# Mutating a minibinder against MazF

Our target is the mRNA interferase MazF from Halobacteria.

Target sequence: MGEDTDVRRGDVVIVRLDPAEGHEMNKTRPAVVVQNDIGNRNSSTTIVAPVTGTYREYPFEVLVEADGSPLEKDSSVRLDQIRTVPVPERIHSVVGSLDGPIMAEVDEALKLSLGLD

Starting binder sequence: QKKLKIKISDENASPETQQKYFKLFLESPEGKAMYNEMVEQYKKVREAGIKLDKETAKELWQISKEKFKKDGVSVQITLLLFRRVNRLFRKLQ

This is the structural model for those sequences.
């Protein structure tokens, strides 16, 4: 995992989000890949939802508990802060992936965030 | 009950205010009934020996979304309740 990083939907990655503007999340931090795998295989960019250590029961945030996940502590996936990022320039590593039931929650939070059905 | 549902579904409320109203809803008779109904659906899946994978979780979500939309509950409230139940049962696998 040190050469070219291939990512798949549901992967937890370490991503550099600087520079950022306004209310955008910044810094180098964990994030969840939410772009579909056709896009991931066929483009040098992907779409990520950043992770923060503070969770609220808020529809656009999904809790990922450290137990059973690649994250070191209970964390929040921010579906209201998704970003398109170039993989070679910004994705440092893949540290694991989220399980299916959590990704079902991510899918629904993403739909709500994007105003989809 | 309708006034509480309206307050909980107020999309202009701050995240902190929405969280406060969600917690009040959970203590209400309607909130408790919704929670218990979702728990029963998950128990049936577990009793049938069906693994809680992504597709099963999505099916359970769709059942809840359609059921409680008919009852006038916002999709946001339904999703927050679904997450609590999903997490409970995810740990039991």
């Amino acid at each position: 995992m040190g050469e070219d990083t291939d990512v798949r939907r549901g992967d937890v990655v370490i991503v550099r989000l600087d520079p950022a503007e306004g209310h955008e999340m910044n810094k180098t931090r964990p994030a969840v890949v939410v772009q579909n795998d056709i896009g991931n295989r066929n483009s040098s960019t992907t779409i990520v939802a950043p992770v923060t250590g503070t969770y609220r029961e808020y529809p656009f945030e999904v809790l990922v508990e450290a137990d059973g996940s690649p994250l070191e502590k209970d964390s929040s996936v921010r579906l209201d802060q998704i970003r398109t990022v170039p993989v070679p320039e910004r994705i440092h590593s893949v540290v694991g992936s989220l399980d299916g039931p959590i990704m079902a929650e991510v899918d629904e939070a993403l739909k709500l965030s994007l105003g989809l059905d | 009950q309708k006034k509480l549902k309206i307050k909980i579904s107020d999309e202009n409320a701050s995240p902190e205010t929405q969280q406060k109203y969600f917690k009040l809803f959970l203590e209400s008779p309607e909130g408790k009934a919704m929670y218990n109904e979702m728990v029963e659906q998950y128990k049936k899946v577990r009793e049938a020996g069906i693994k809680l994978d992504k597709e099963t979780a999505k099916e359970l979500w769709q059942i809840s979304k359609e059921k409680f939309k008919k009852d006038g509950v916002s999709v946001q409230i339904t999703l927050l309740l679904f997450r609590r139940v999903n997490r409970l049962f995810r740990k039991l696998q």

None of these binders has been made or assayed, so every structure and binding effect is a prediction.

## Trial 1: Arg83 to Gln

We begin by changing binder Arg83 to Gln, and predicted affinity rises. Arginine hydrogen-bonds to the target backbone at Tyr58, Pro59 and Glu61. Glutamine keeps the Glu61 bond and adds one to target Tyr55, suggesting that a shorter, neutral amide fits this polar site better. This variant becomes the running best.

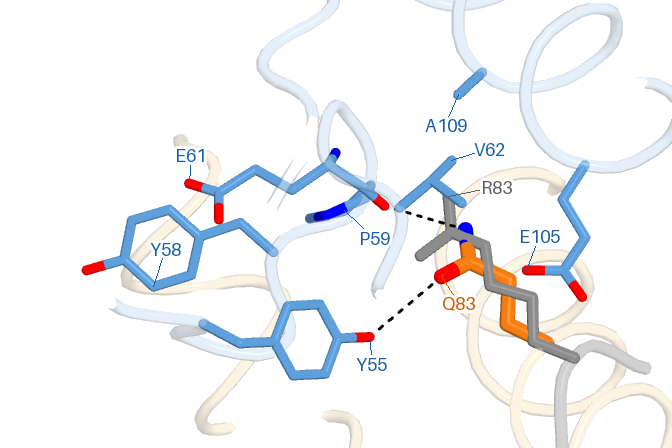
Binder Arg83 to Gln, with the old side chain gray, the new one orange, and target residues including Tyr55, Glu61 and Glu105 blue. In every panel, a dashed line is a polar contact in that particular model; some don't hold up in repeat predictions, and the text doesn't count them.

## Trial 2: Asn86 to His

Changing binder Asn86 to His is predicted to be deleterious. Both side chains hydrogen-bond to the backbone of target Pro101, but only asparagine also bonds to Glu105. That loss may explain the result, along with binder Gln83 releasing target Tyr55. We keep Asn86.

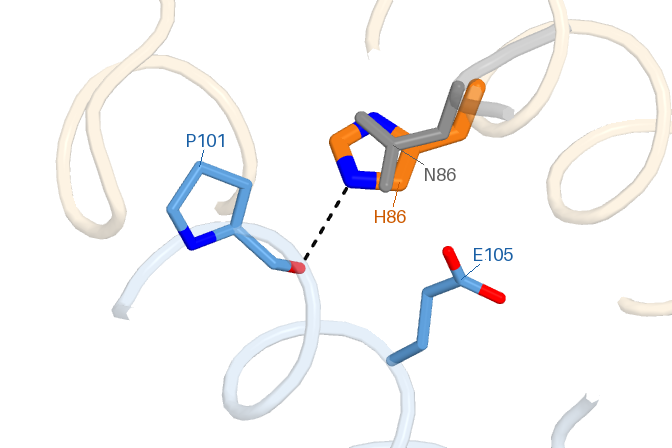
Binder Asn86 to His, beside target Pro101 and Glu105.

## Trial 3: Leu79 to Ala, Arg84 to Pro

Now we pair Leu79 to Ala with Arg84 to Pro, and predicted affinity falls sharply. In the running best, binder Leu79 rests against target Glu108 and Ala109, while Arg84 forms a salt bridge with target Glu57. The variant cannot be placed reliably. Proline may disrupt the helix and alanine may leave a gap; we adopt neither.

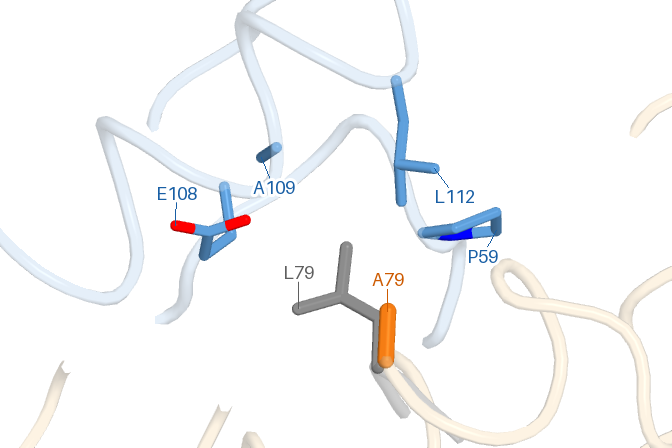
Binder Leu79 to Ala, with target Pro59, Glu108, Ala109 and Leu112.

## Trial 4: Pro15 to Ile, Lys54 to Asp

With Pro15 to Ile and Lys54 to Asp, the binder underperforms in silico. Aspartate replaces a salt bridge to target Asp107 with neighboring negative charges, and isoleucine touches target Tyr58 but loses proline's contact with Phe60. Repulsion is a plausible cause, though either mutation could contribute. Both are dropped.

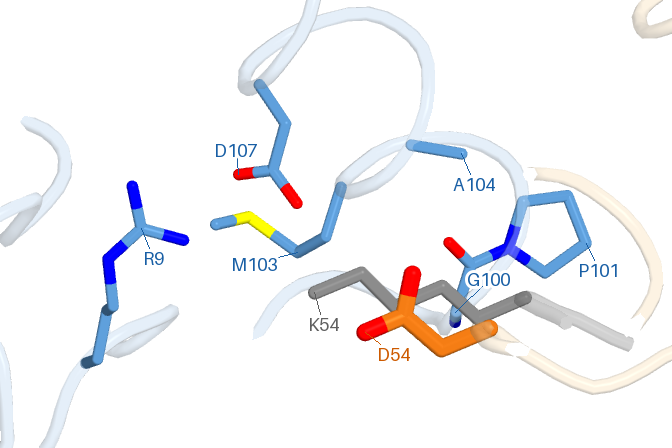
Binder Lys54 to Asp, near target Arg9, Gly100 and Asp107.

## Trial 5: Leu80 to Tyr, Gln83 to Lys

Together, binder Leu80 to Tyr and Gln83 to Lys are predicted to be severely damaging. No dependable bound arrangement emerges, so we can only reason from the old contacts. Tyrosine may crowd leucine's place against target Glu57, Tyr58 and Pro59, and lysine may fail to reproduce glutamine's hydrogen bonds. The running best stands.

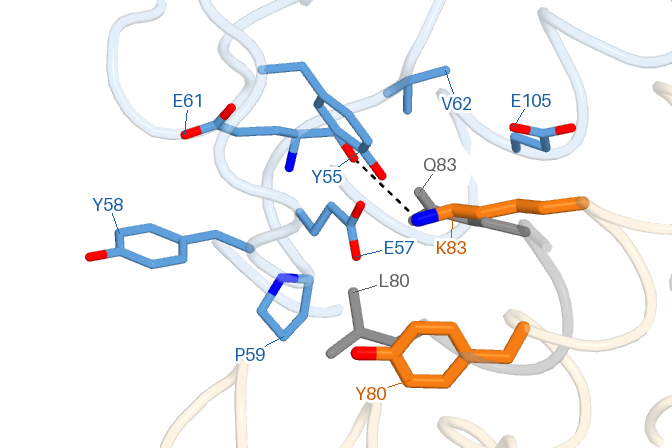
Binder Leu80 to Tyr and Gln83 to Lys, with target Tyr55, Glu57, Tyr58, Pro59 and Glu61.

## Trial 6: Lys54 to Arg, Trp61 to Tyr

Next come binder Lys54 to Arg and Trp61 to Tyr, a pair expected to enhance affinity. Arginine preserves the salt bridge to target Asp107, and binder Lys58 now joins it. Tyrosine still lies against target Glu108, though without tryptophan's hydrogen bond. The added charge pairing may help, but we cannot credit either mutation alone. Both enter the running best.

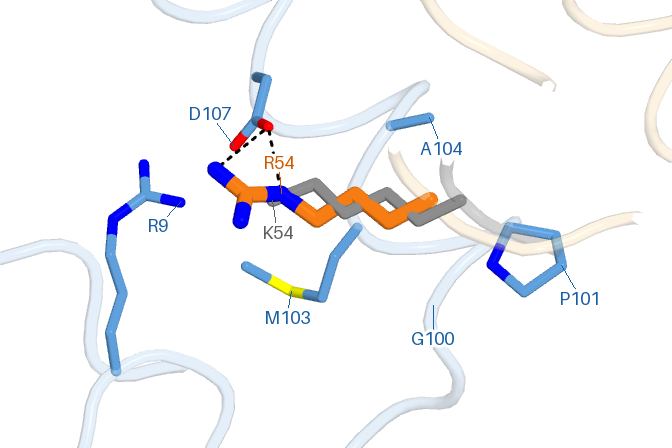
Binder Lys54 to Arg, near target Arg9, Gly100, Ala104 and Asp107.

## Trial 7: Lys58 to Leu, Arg90 to Lys

When we change binder Lys58 to Leu and Arg90 to Lys, predicted affinity falls. Leucine cannot form the salt bridge to target Asp107. Lys90 pairs with target Asp99 but gives up arginine's bridges to Glu65 and Glu105 and its hydrogen bond to the Leu63 backbone. This looks like a net loss of polar interactions, and we keep neither mutation.

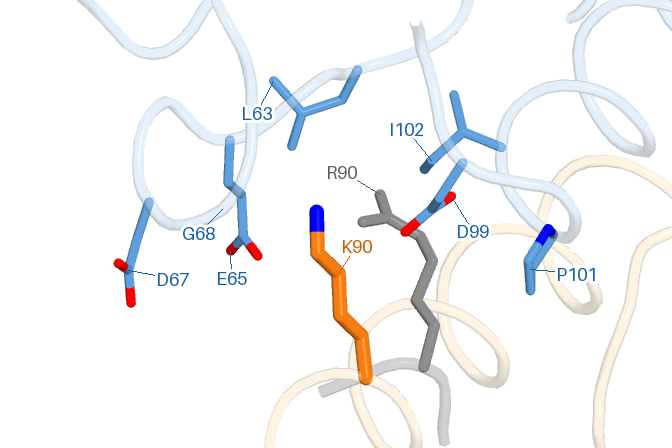
Binder Arg90 to Lys, with target Leu63, Glu65 and Asp99.

## Trial 8: Arg54 to Lys, Tyr61 to Asp

Returning binder Arg54 to Lys while changing Tyr61 to Asp is expected to reduce affinity greatly. The variant's position on the target is uncertain. Since earlier designs accommodate Lys54, suspicion falls on aspartate, which would replace a ring against target Glu108 with a like charge. We discard the pair.

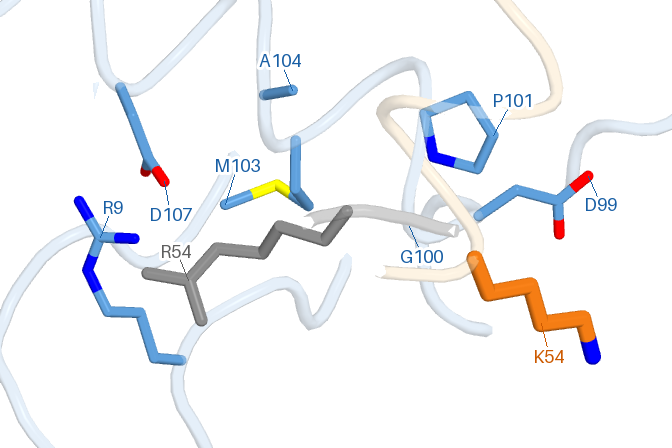
Binder Arg54 to Lys, overlaid on the earlier design's pose, near target Arg9, Ala104 and Asp107.

## Trial 9: Phe22 to Glu, Arg87 to Asn

A binder carrying Phe22 to Glu and Arg87 to Asn underperforms badly in silico. Phenylalanine lies against target Glu57, and arginine against Leu63 and Glu65; their replacements only graze the target. Binder Arg90 also trades its bonds to target Leu63, Glu65 and Glu105 for a bridge to Asp99. Lost packing at either site could matter, and neither mutation stays.

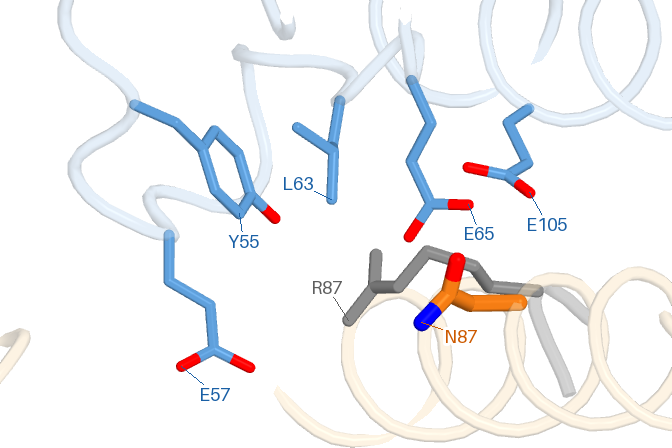
Binder Arg87 to Asn, with target Leu63, Glu65 and Glu105.

## Trial 10: Arg87 to Tyr

On its own, binder Arg87 to Tyr is predicted to be strongly deleterious. Tyrosine still contacts target Leu63 and Glu65 and even hydrogen-bonds to the latter, but binder Arg90 loses its salt bridge there. Positive charge may matter more in this acidic neighborhood than an extra hydrogen bond. Arg87 stays.

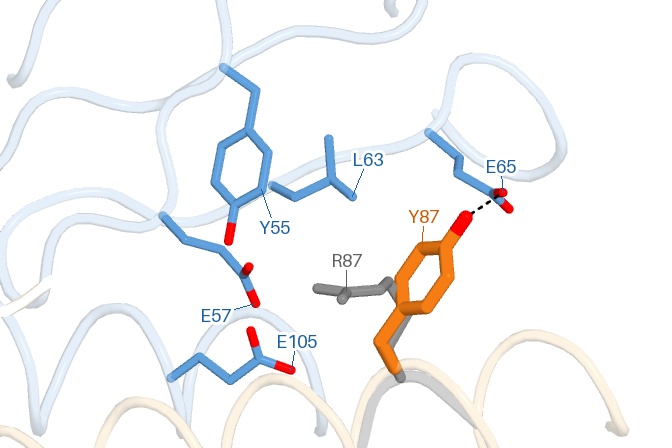
Binder Arg87 to Tyr, with target Leu63, Glu65 and Glu105.

## Trial 11: Lys2 to Glu, Val75 to Ser

With Lys2 to Glu and Val75 to Ser, the binder outperforms the running best in silico. Valine only brushes target Leu112, whereas serine's hydroxyl hydrogen-bonds to target Asp117. Binder Gln62 also gains a bond to target Glu108. Position 2 makes no lasting contact either way, so serine is the likelier contributor, although it is not tested alone. We carry both forward.

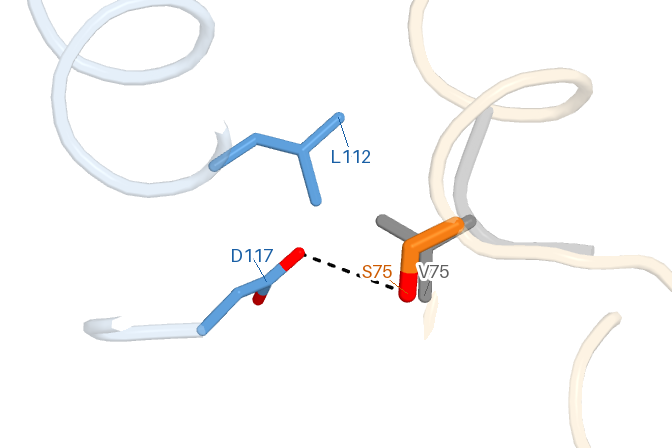
Binder Val75 to Ser, beside target Leu112 and Asp117.

## Trial 12: Phe22 to Asn, Asp53 to Tyr

Here we change binder Phe22 to Asn and Asp53 to Tyr, and predicted affinity falls steeply. Tyrosine settles against target Pro101, but asparagine loses the contact with target Glu57, and binder Pro15 and Glu16 leave target Tyr58. Phe22 may help seat its whole helix, though neither trial replacing it isolates that effect. We set both mutations aside.

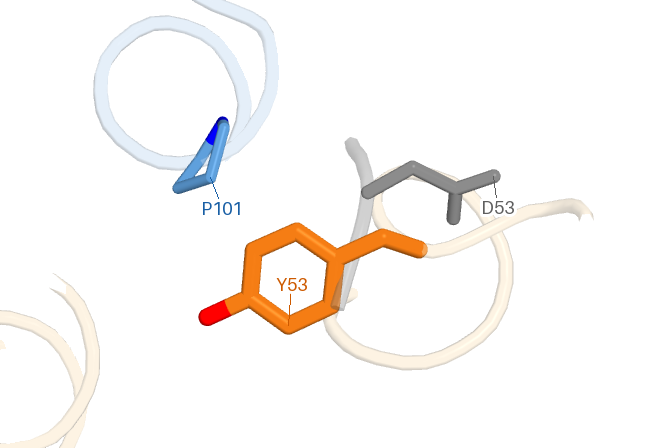
Binder Asp53 to Tyr, beside target Pro101.

## Trial 13: Asn86 to Arg

Mutating binder Asn86 to Arg is expected to reduce affinity. Arginine gains a salt bridge to target Glu105 and a hydrogen bond to the Leu63 backbone, yet loses the bond to Pro101. Recall that histidine keeps that bond but lacks the one to Glu105. Asparagine seems suited to reaching both, and we retain it.

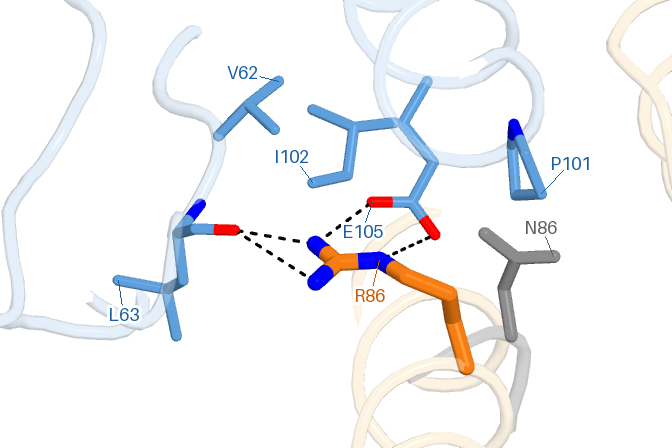
Binder Asn86 to Arg, with target Leu63, Pro101, Ile102 and Glu105.

## Trial 14: Leu80 to Met

Binder Leu80 to Met is predicted to be damaging. Methionine still touches target Glu57 and Pro59 but misses Tyr58, and binder Pro15 loses target Phe60. Both side chains are hydrophobic, so leucine's branched shape probably matches this loop better. Leu80 remains.

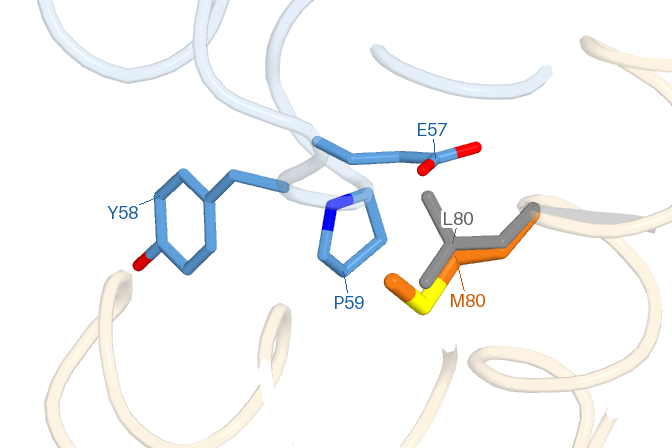
Binder Leu80 to Met, beside target Glu57, Tyr58 and Pro59.

## Trial 15: Arg54 to Lys, Tyr61 to Phe

The combination of binder Arg54 to Lys and Tyr61 to Phe underperforms in silico. Direct contacts do not explain why: lysine still pairs with target Asp107, and phenylalanine still meets Glu108. Farther away, binder Pro15, Glu16 and Gln19 lose packing around target Tyr58 and Phe60, which may contribute. The running best is unchanged.

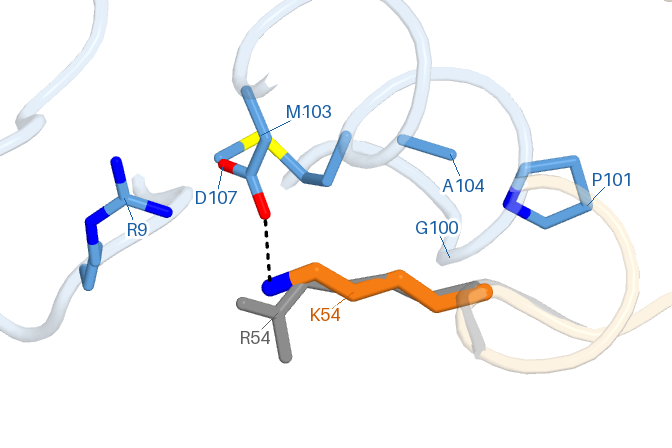
Binder Arg54 to Lys, near target Arg9, Met103, Ala104 and Asp107.

## Trial 16: Lys58 to Val, Gln76 to Val

We change binder Lys58 to Val and Gln76 to Val, and predicted affinity falls. Val58 keeps target Ala104 but loses the Asp107 salt bridge; Val76 keeps target Pro59 but loses Leu112. Valine's short reach and modest helix propensity could both play a part. Neither mutation is kept.

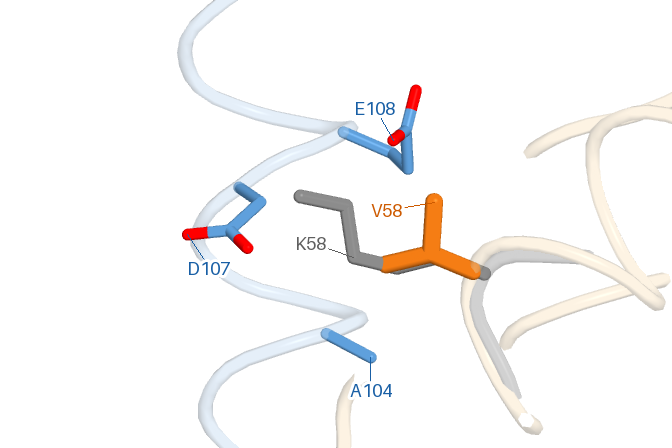
Binder Lys58 to Val, with target Ala104, Asp107 and Glu108.

## Trial 17: Pro29 to Glu, Tyr61 to Phe

Pairing binder Pro29 to Glu with Tyr61 to Phe is predicted to be deleterious. Position 29 has no persistent target contact, and either ring rests on target Glu108. As in trial 15, some packing around target Tyr58 and Phe60 is lost. The shared mutation hints that tyrosine's hydroxyl matters, though no direct contact shows how. We drop the pair.

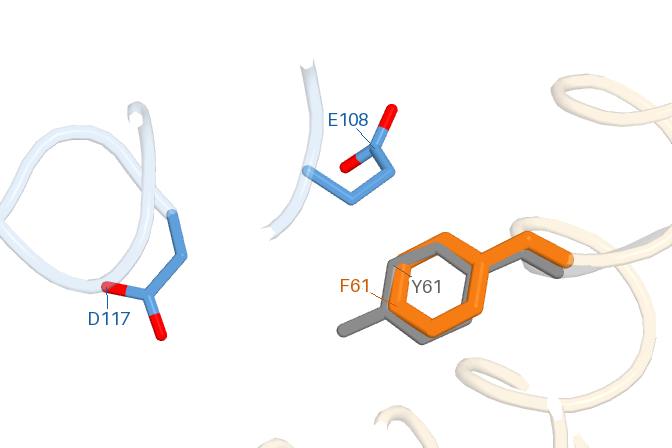
Binder Tyr61 to Phe, near target Glu108 and Asp117.

## Trial 18: Lys65 to Met

Changing binder Lys65 to Met is expected to reduce affinity drastically. Lysine forms a salt bridge with target Asp117, while methionine, similarly long but uncharged, finds no stable partner. The lost charge pair is the simplest explanation, though contacts with target Tyr58 and Phe60 also slip. We keep Lys65.

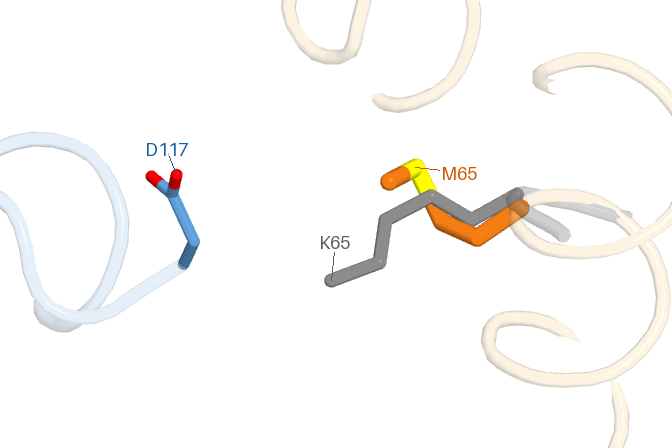
Binder Lys65 to Met, beside target Asp117.

## The final design

The best design overall comes from trial 11. It carries Lys2 to Glu, Lys54 to Arg, Trp61 to Tyr, Val75 to Ser and Arg83 to Gln. It far outperforms the start in silico, and its interface is modelled with confidence.

Final binder sequence: QEKLKIKISDENASPETQQKYFKLFLESPEGKAMYNEMVEQYKKVREAGIKLDRETAKELYQISKEKFKKDGVSSQITLLLFQRVNRLFRKLQ

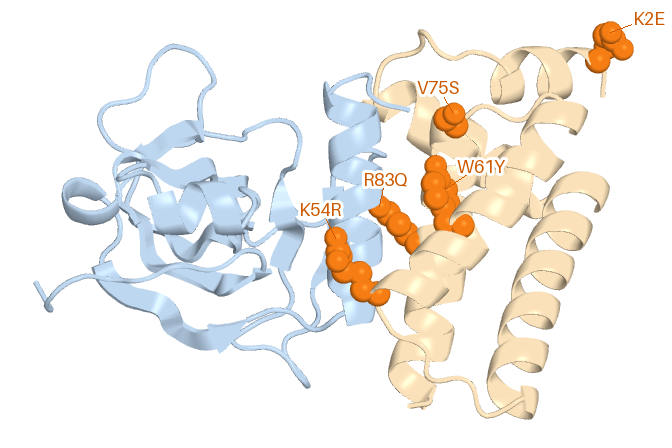
The final complex, with the target pale blue, the binder pale orange, and side chains that differ from the start as orange spheres.

## What this target wants from a binder

First, the predictions favor positive side chains facing MazF's acidic surface. The clearest cases are binder Lys65 at target Asp117 and binder Arg87 beside target Glu65. Paired mutations also support binder Arg54 and Lys58 around target Asp107.

Second, they favor compact, neutral hydrogen bonders at particular sites: binder Gln83 at the backbone of target Glu61, Asn86 between target Pro101 and Glu105, and probably Ser75 at target Asp117. Arginine does worse at both 83 and 86, so positive charge does not help everywhere.

Third, they favor well-fitted packing: binder Leu80 on the target loop from Glu57 to Pro59 and, on less direct evidence, the binder's aromatic Phe22 and Tyr61 against target Glu57 and Glu108, respectively.

Finally, the predictions argue against neutralizing binder positions 65 and 87. Judging from paired mutations, we should also avoid acids facing target Asp107 or Glu108, polar replacements for binder Phe22, and proline within the binder helix that carries Arg84.